# Editing a minibinder against a beta-lactamase-inhibitor-like, PepSY-like protein

The binder covered a face of β-strands and neighbouring loops on the target, a beta-lactamase-inhibitor-like, PepSY-like protein. This surface mixed aromatic and aliphatic side chains with charged ones, many of them acidic. Every structure and binding effect described here was predicted by computation, not measured.

Target sequence: MTTVSGEITVLLDVLGHRQGDSRILEAVVLVGPQMEVSEYDFDGEKSTYFVFKDAGTELLFEDDVLASAMVRTQPDPEDETYGVYPRPGELVQGLSATATRDEVRAFLGSPERTGPSFDRYQVNGRYLHFEFGADGRVARISALLEPV

Starting binder: SKREFAEELLEAYEEFEESGPDNEEAFLEFIREVKKALLRYYFGLGSYTISWSFIRKVLKKLQELYQQFMQRQRSLRGRRSRRR

Predicted structure:
Amino acid sequence: MTTVSGEITVLLDVLGHRQGDSRILEAVVLVGPQMEVSEYDFDGEKSTYFVFKDAGTELLFEDDVLASAMVRTQPDPEDETYGVYPRPGELVQGLSATATRDEVRAFLGSPERTGPSFDRYQVNGRYLHFEFGADGRVARISALLEPV
Amino acid sequence: SKREFAEELLEAYEEFEESGPDNEEAFLEFIREVKKALLRYYFGLGSYTISWSFIRKVLKKLQELYQQFMQRQRSLRGRRSRRR
Repeated sequence: MTTVSGEITVLLDVLGHRQGDSRILEAVVLVGPQMEVSEYDFDGEKSTYFVFKDAGTELLFEDDVLASAMVRTQPDPEDETYGVYPRPGELVQGLSATATRDEVRAFLGSPERTGPSFDRYQVNGRYLHFEFGADGRVARISALLEPV
Repeated sequence: SKREFAEELLEAYEEFEESGPDNEEAFLEFIREVKKALLRYYFGLGSYTISWSFIRKVLKKLQELYQQFMQRQRSLRGRRSRRR
């Protein structure tokens, strides 16, 4: 059983909670105050995004349940209005927020799923997705309730 | 290129059309398939990675199409209510 610690655990722990839950407030306080909400509703099947542009972070709710938290650790090459997480070194204790794929694998072992641009791990009973940018270093870290 | 995603969307849309353009459940299933594809490509499970801004644009367009579909359905029901 693989576990991680650091601020990412707050995001991992709130997965599966409903939008009005006090645990969601804990995550919002962690990420920061500049939040925009976008909602897309199709006959009650809705996707809601809490978007924290200054912190480079999104929380995605599907049908009011938190399904993922997506955190930028490098600038978004396609949208300059996004910043990066304000405390990237505190996300995953013991691992650089811009680690290489080899460094992530040295820290966490073999990923449960891999692709050209990502490694995904099952950690803390959830999933942690590391996206690698053009420089071969982590650019986004996402906490996922289910594998996508 | 974004061709693989576009082909995936076209295939899902054709399945909706085969069910009939007035079939609301088929249209909702089309929307669900698009949403799943958006997440798959965002997280790198397709042949390339799409951006967050692209996802928002697609979702906004889907919402507009859904509103148009529902408006058409209300209009068709209104016409049938006035028949003799």

The 84-residue minibinder met the target through helix 2, helix 3 and the loop between them. Each mutant was built on and compared with the incumbent, the best design up to that point. All edits refer to binder residues.

## G46A

G46A was expected to hurt binding. Neither glycine nor alanine at this loop position kept a steady hold on the target, and binder Q63 gained a hydrogen bond to the backbone of target D41. The contacts did not explain the loss.

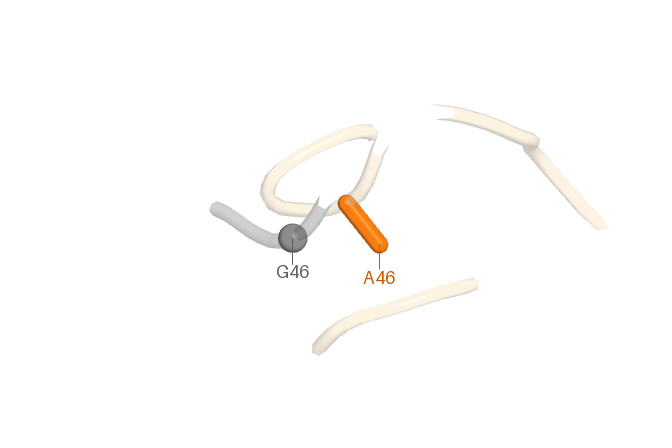
G46A, with no target residue near enough to draw; close-ups show old side chains in gray, new ones in orange and target residues in blue. Throughout, dashed lines are the polar contacts of just the one model drawn; only those that persist from model to model count as bonds in the text.

## E24K/R32G/L45I

E24K/R32G/L45I was also expected to hurt. On helix 2, K24 turned a like-charge encounter with target D43 into a salt bridge, but G32 gave up the salt bridge to target E45. In the loop, isoleucine kept leucine's packing against target R113 and F118 while losing V148. The losses may have outweighed the new charge pair.

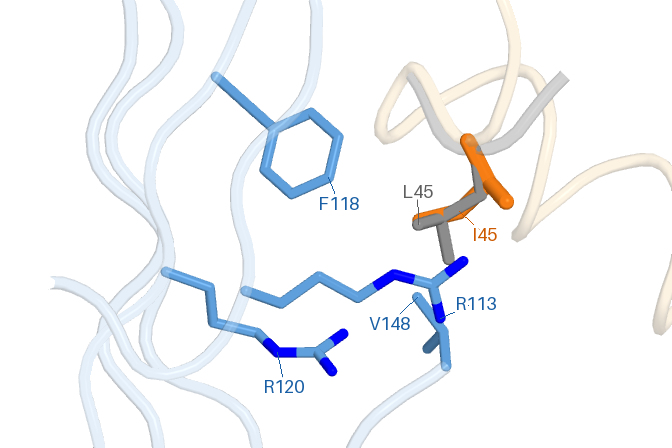
L45I beside target R113, F118, R120 and V148.

## K35E/L39A/Q63N

K35E/L39A/Q63N was expected to hurt greatly, and no reliable bound arrangement emerged. In the incumbent, K35 had hydrogen-bonded to target S47 and paired with target E62, while L39 rested on target L60 and Q63 on target F42. A glutamate facing E62 could be repulsive, and the shorter side chains might have fallen short of their partners.

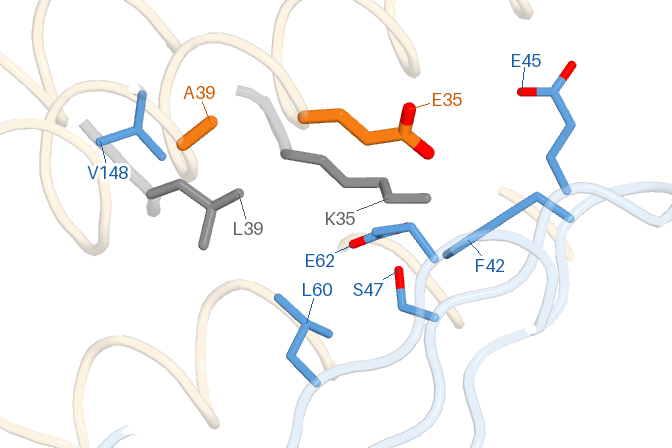
K35E and L39A laid onto the earlier design's pose, near target S47, L60 and E62.

## K35R/I55W/K60L

With K35R/I55W/K60L, predicted binding was essentially unchanged, and the incumbent stayed. Arginine preserved the bonds to target S47 and E62, adding contact with target F42 and the K46 backbone. On helix 3, I55 had only grazed target Y49; tryptophan hydrogen-bonded to it and packed against target Y49, L60 and M70. Leucine at binder position 60 settled against target Y40, which lysine had brushed.

However, binder L28 and Q63 left target F42, and binder L39 left target L60. The new packing may simply have replaced the old.

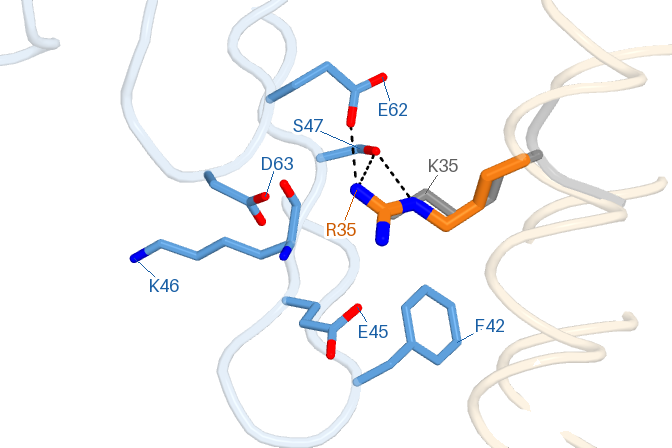
K35R among target F42, K46, S47 and E62.

## K35Q/Y42I/L59F

A large setback was predicted for K35Q/Y42I/L59F, which could not be placed on the target with confidence. Glutamine lacked the charge that had paired K35 with target E62. Isoleucine removed the helix 2 ring that had lain against target M70 and R140, and phenylalanine added bulk where L59 had fitted against target Y40 and Y49. Any of these could have contributed.

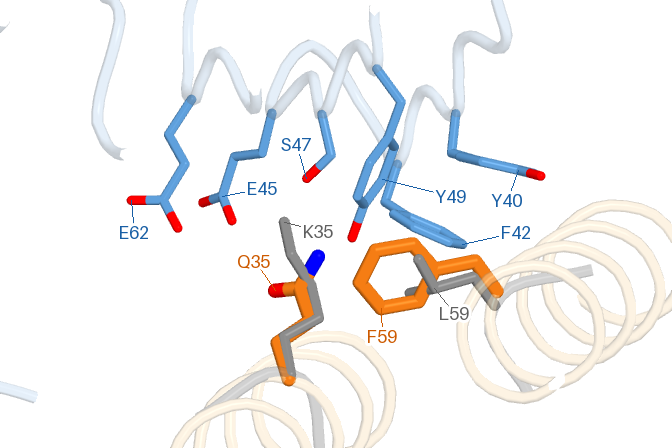
L59F and K35Q with target Y40, S47, Y49 and E62.

## L28Q/L45K/R56Y

L28Q/L45K/R56Y was expected to hurt badly, and its position on the target was uncertain. Polar glutamine replaced a leucine that had packed on target F42. Lysine brought positive charge to the loop site beside target R113, a plausible source of repulsion. Tyrosine displaced the helix 3 arginine that had hydrogen-bonded to target S38 while lying near the like-charged target K53.

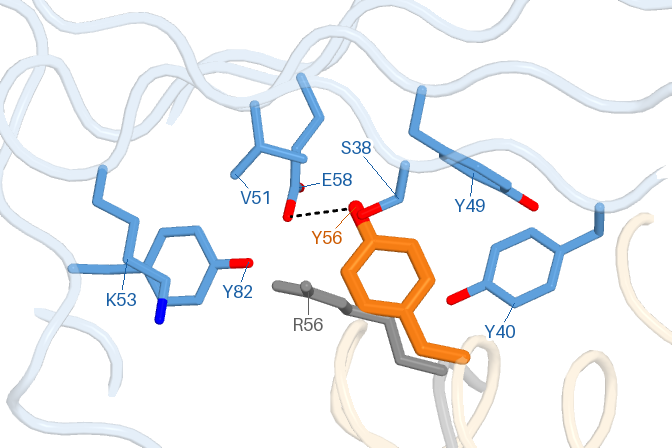
R56Y near target S38, Y40, Y49 and K53.

## L28I

On its own, L28I was expected to hurt. Isoleucine still packed against target F42 and also reached target E45, as did binder R32. No lost contact accounted for the result, although β-branched residues generally suit helices less well than leucine.

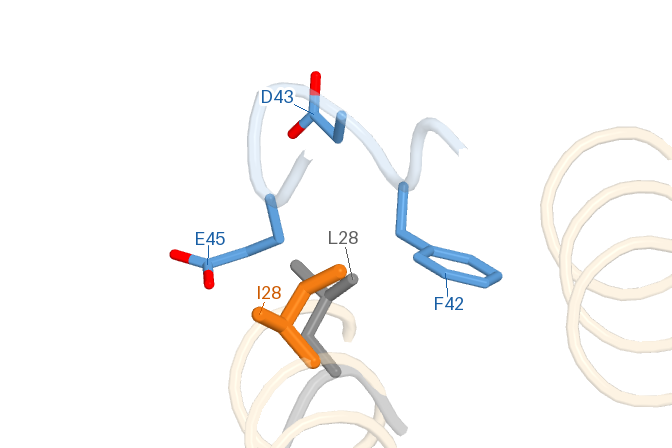
L28I beside target F42, D43 and E45.

## L45F/R56I/L62I

L45F/R56I/L62I was expected to hurt as well. Phenylalanine kept the loop against target R113 and V148 but lost F118. I56 gave up the hydrogen bond to target S38 and scarcely reached target Y40, while I62 on helix 3 remained on target F42. Like isoleucine before it, phenylalanine covered only part of the patch held by L45, suggesting that shape mattered there.

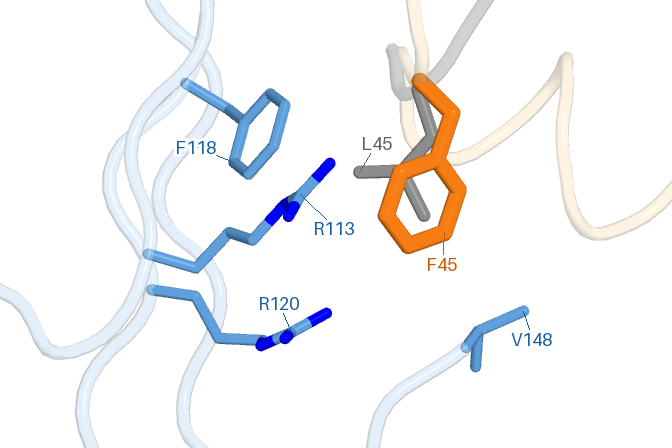
L45F with target R113, F118, R120 and V148.

## W52Y

W52Y was expected to help, and this mutant became the incumbent. On helix 3, tryptophan had packed against target Y49, E58, M70 and Y82 and hydrogen-bonded to E58 and Y82. Tyrosine kept the packing with Y49 and E58, reached target V51 and gave up the rest. The smaller ring may have sat more comfortably on the strands, though the contacts alone did not explain the gain.

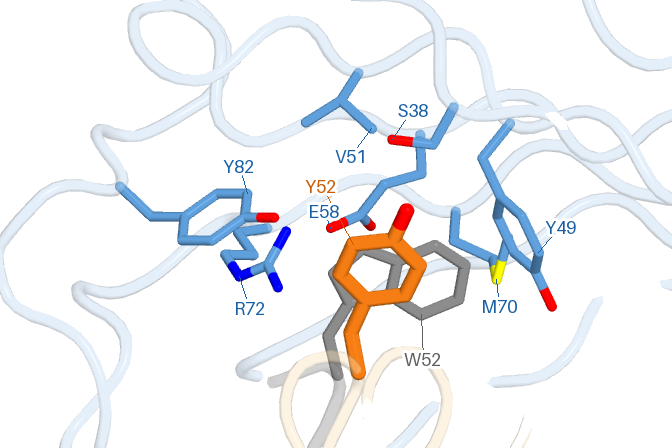
W52Y among target Y49, V51, E58, M70 and Y82.

## F43Y/G46A/Y52L

F43Y/G46A/Y52L was expected to hurt severely. At the end of helix 2, Y43 retained packing on target H129, L144 and V148, but lost M70, S142 and the backbone hydrogen bond to H129. Its hydroxyl may have fitted this largely nonpolar site poorly. L52 held only target Y49, losing V51 and E58, and A46 again made no lasting contact.

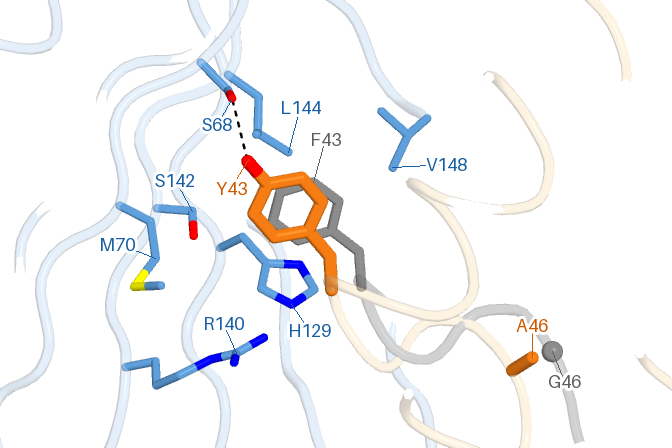
F43Y and G46A near target M70, H129, S142, L144 and V148.

## G44E

G44E was expected to make little difference and was not kept. The loop glycine had skimmed target S117 and F118; glutamate packed on F118 and formed a salt bridge with target R113. Binder S47 also gained hydrogen bonds to target E131 and R140. Perhaps offsetting this, binder Y42 and F43 came off target M70, and binder L45 came off R113.

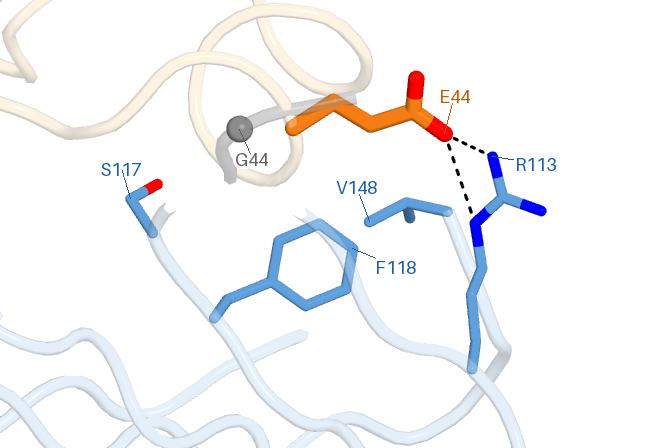
G44E beside target R113, S117, F118 and V148.

## T49L

The loop edit T49L was expected to hurt. Threonine had lightly touched target S117, whereas leucine found no steady partner. Binder R56 gained packing on target Y40 and Y49 and a salt bridge to target E58. Yet binder F43, L45 and Y52 lost target M70, R113 and V51, respectively, so the effect may have been indirect.

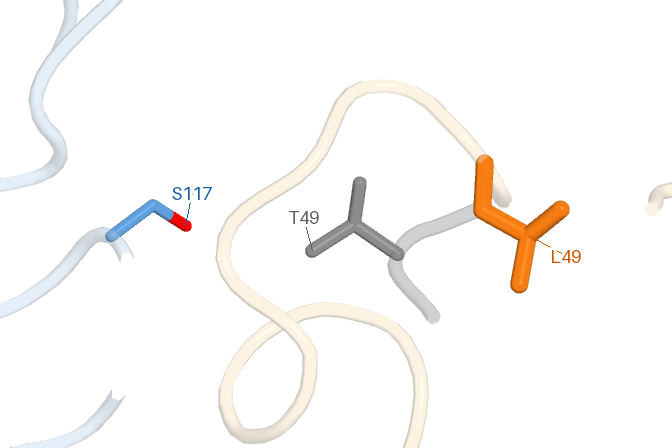
T49L near target S117.

## I55L

I55L was expected to hurt sharply, leaving no dependable model of the complex. Isoleucine had made only glancing contact with target Y49, which did not explain so large an effect. Tryptophan had been tolerated here alongside other edits, so the site did not appear to require isoleucine.

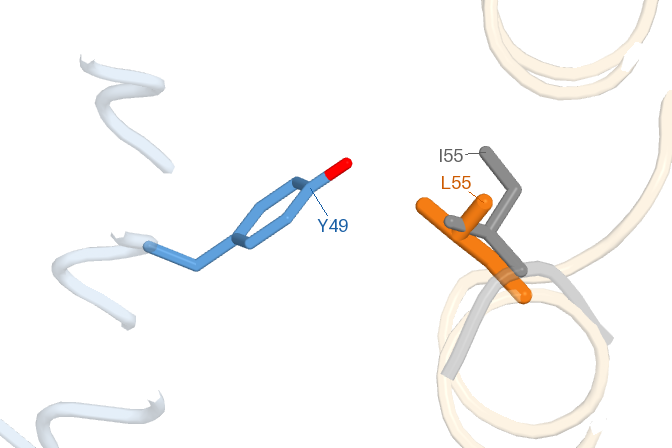
I55L next to target Y49.

## L39M/G46A/R56E

L39M/G46A/R56E was expected to help, and all three edits joined W52Y in the new incumbent. Methionine maintained helix 2's packing on target L60, and A46 remained without a steady partner. E56 lost arginine's hydrogen bond to target S38 and only brushed target Y40.

Elsewhere, binder Y42 gained hydrogen bonds to target E58 and, through the backbone, R140, while binder L28 reached target D43. Binder F43 lost target M70 and binder L45 lost target R113. Removing positive charge near target K53 might have contributed, but no edit could be credited individually, and G46A alone had been predicted to hurt.

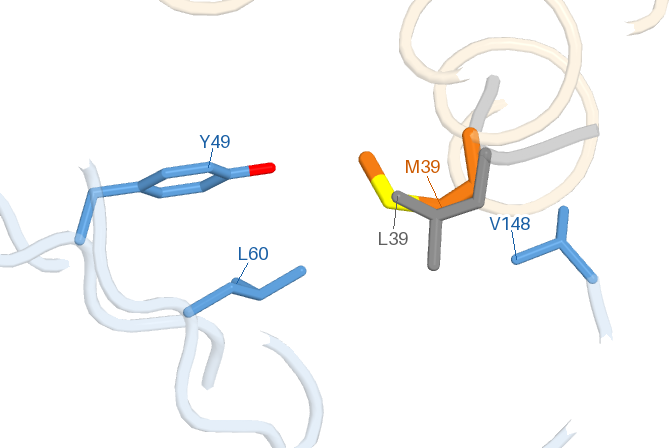
L39M with target Y49, L60 and V148.

## Y42I/G44E/Y52L

Y42I/G44E/Y52L was expected to hurt considerably. I42 lost tyrosine's hydrogen bonds to target E58 and R140 and its packing on M70, barely reaching target E131 and R140. E44 exchanged a backbone hydrogen bond to target S117 for packing on R113 and F118 and salt bridges with R113 and R120.

In this incumbent, Y52 had hydrogen-bonded to target S38 and Y40. Leucine lost those bonds and left target Y49 and V51, lying against E58, M70, R72 and R140. The whole binder shifted, and its L45 left target F118 and V148. Since G44E alone had been roughly neutral in an earlier incumbent, the missing tyrosines were the likelier cause.

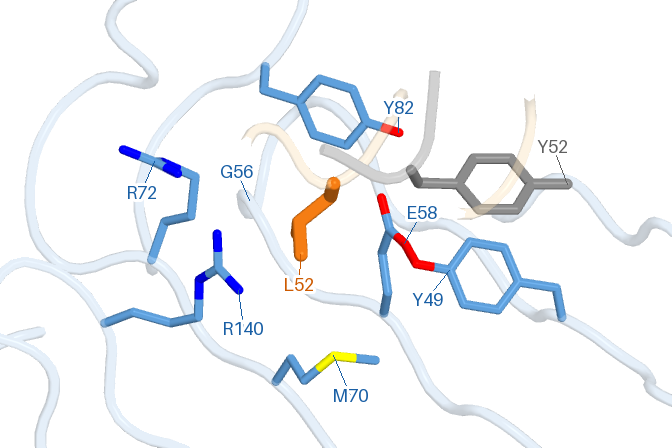
Y52L among target Y49, E58, M70, R72 and R140.

## E24D/M39I/Y52R

For E24D/M39I/Y52R, the prediction was a steep loss of binding. D24 no longer approached the like-charged target D43, and I39 still packed on target L60. R52 formed a salt bridge with target E58 and lay against Y49 and Y82, but lost V51 and the hydrogen bonds to S38 and Y40. Binder F43 also lost its hold on target H129. The new charge pair apparently could not make up for these losses.

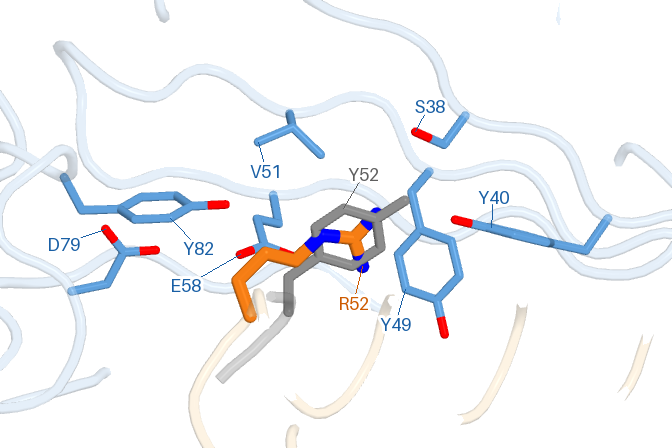
Y52R near target S38, Y40, Y49, E58 and Y82.

## The final design

The best design carried L39M/G46A/W52Y/R56E. It was predicted to bind far better than the starting binder, with a confidently modelled interface.

Final binder: SKREFAEELLEAYEEFEESGPDNEEAFLEFIREVKKALMRYYFGLASYTISYSFIEKVLKKLQELYQQFMQRQRSLRGRRSRRR

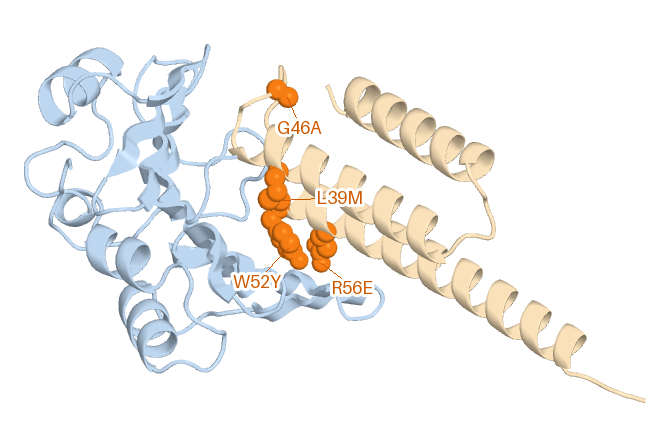
The final complex, with the target in pale blue, the binder in pale orange and side chains that differ from the start as orange spheres.

## What the target wanted from a binder

The predictions favored tyrosine at binder position 52, against target Y49, V51 and E58, with hydrogen bonds to S38 and Y40. It outperformed tryptophan in a single edit, and mutants containing leucine or arginine there fared poorly.

On helix 2, they favored Y42 against target E58, M70 and R140, and F43 against target H129, S142, L144 and V148. Position 35 suited a positive side chain facing target E62, and position 39 suited leucine or methionine on target L60. In the loop, L45 fitted target F118 and V148. These preferences came from combined edits and were less certain.

Binder L28, I31, L62, Q63 and Y66 surrounded target F42, while binder I55 and L59 packed on target Y49 and Y40, respectively. The predictions argued against L28I, T49L and I55L, so even swaps between similar side chains needed caution. They also gave no reason to add salt bridges or bulk at the expense of existing packing.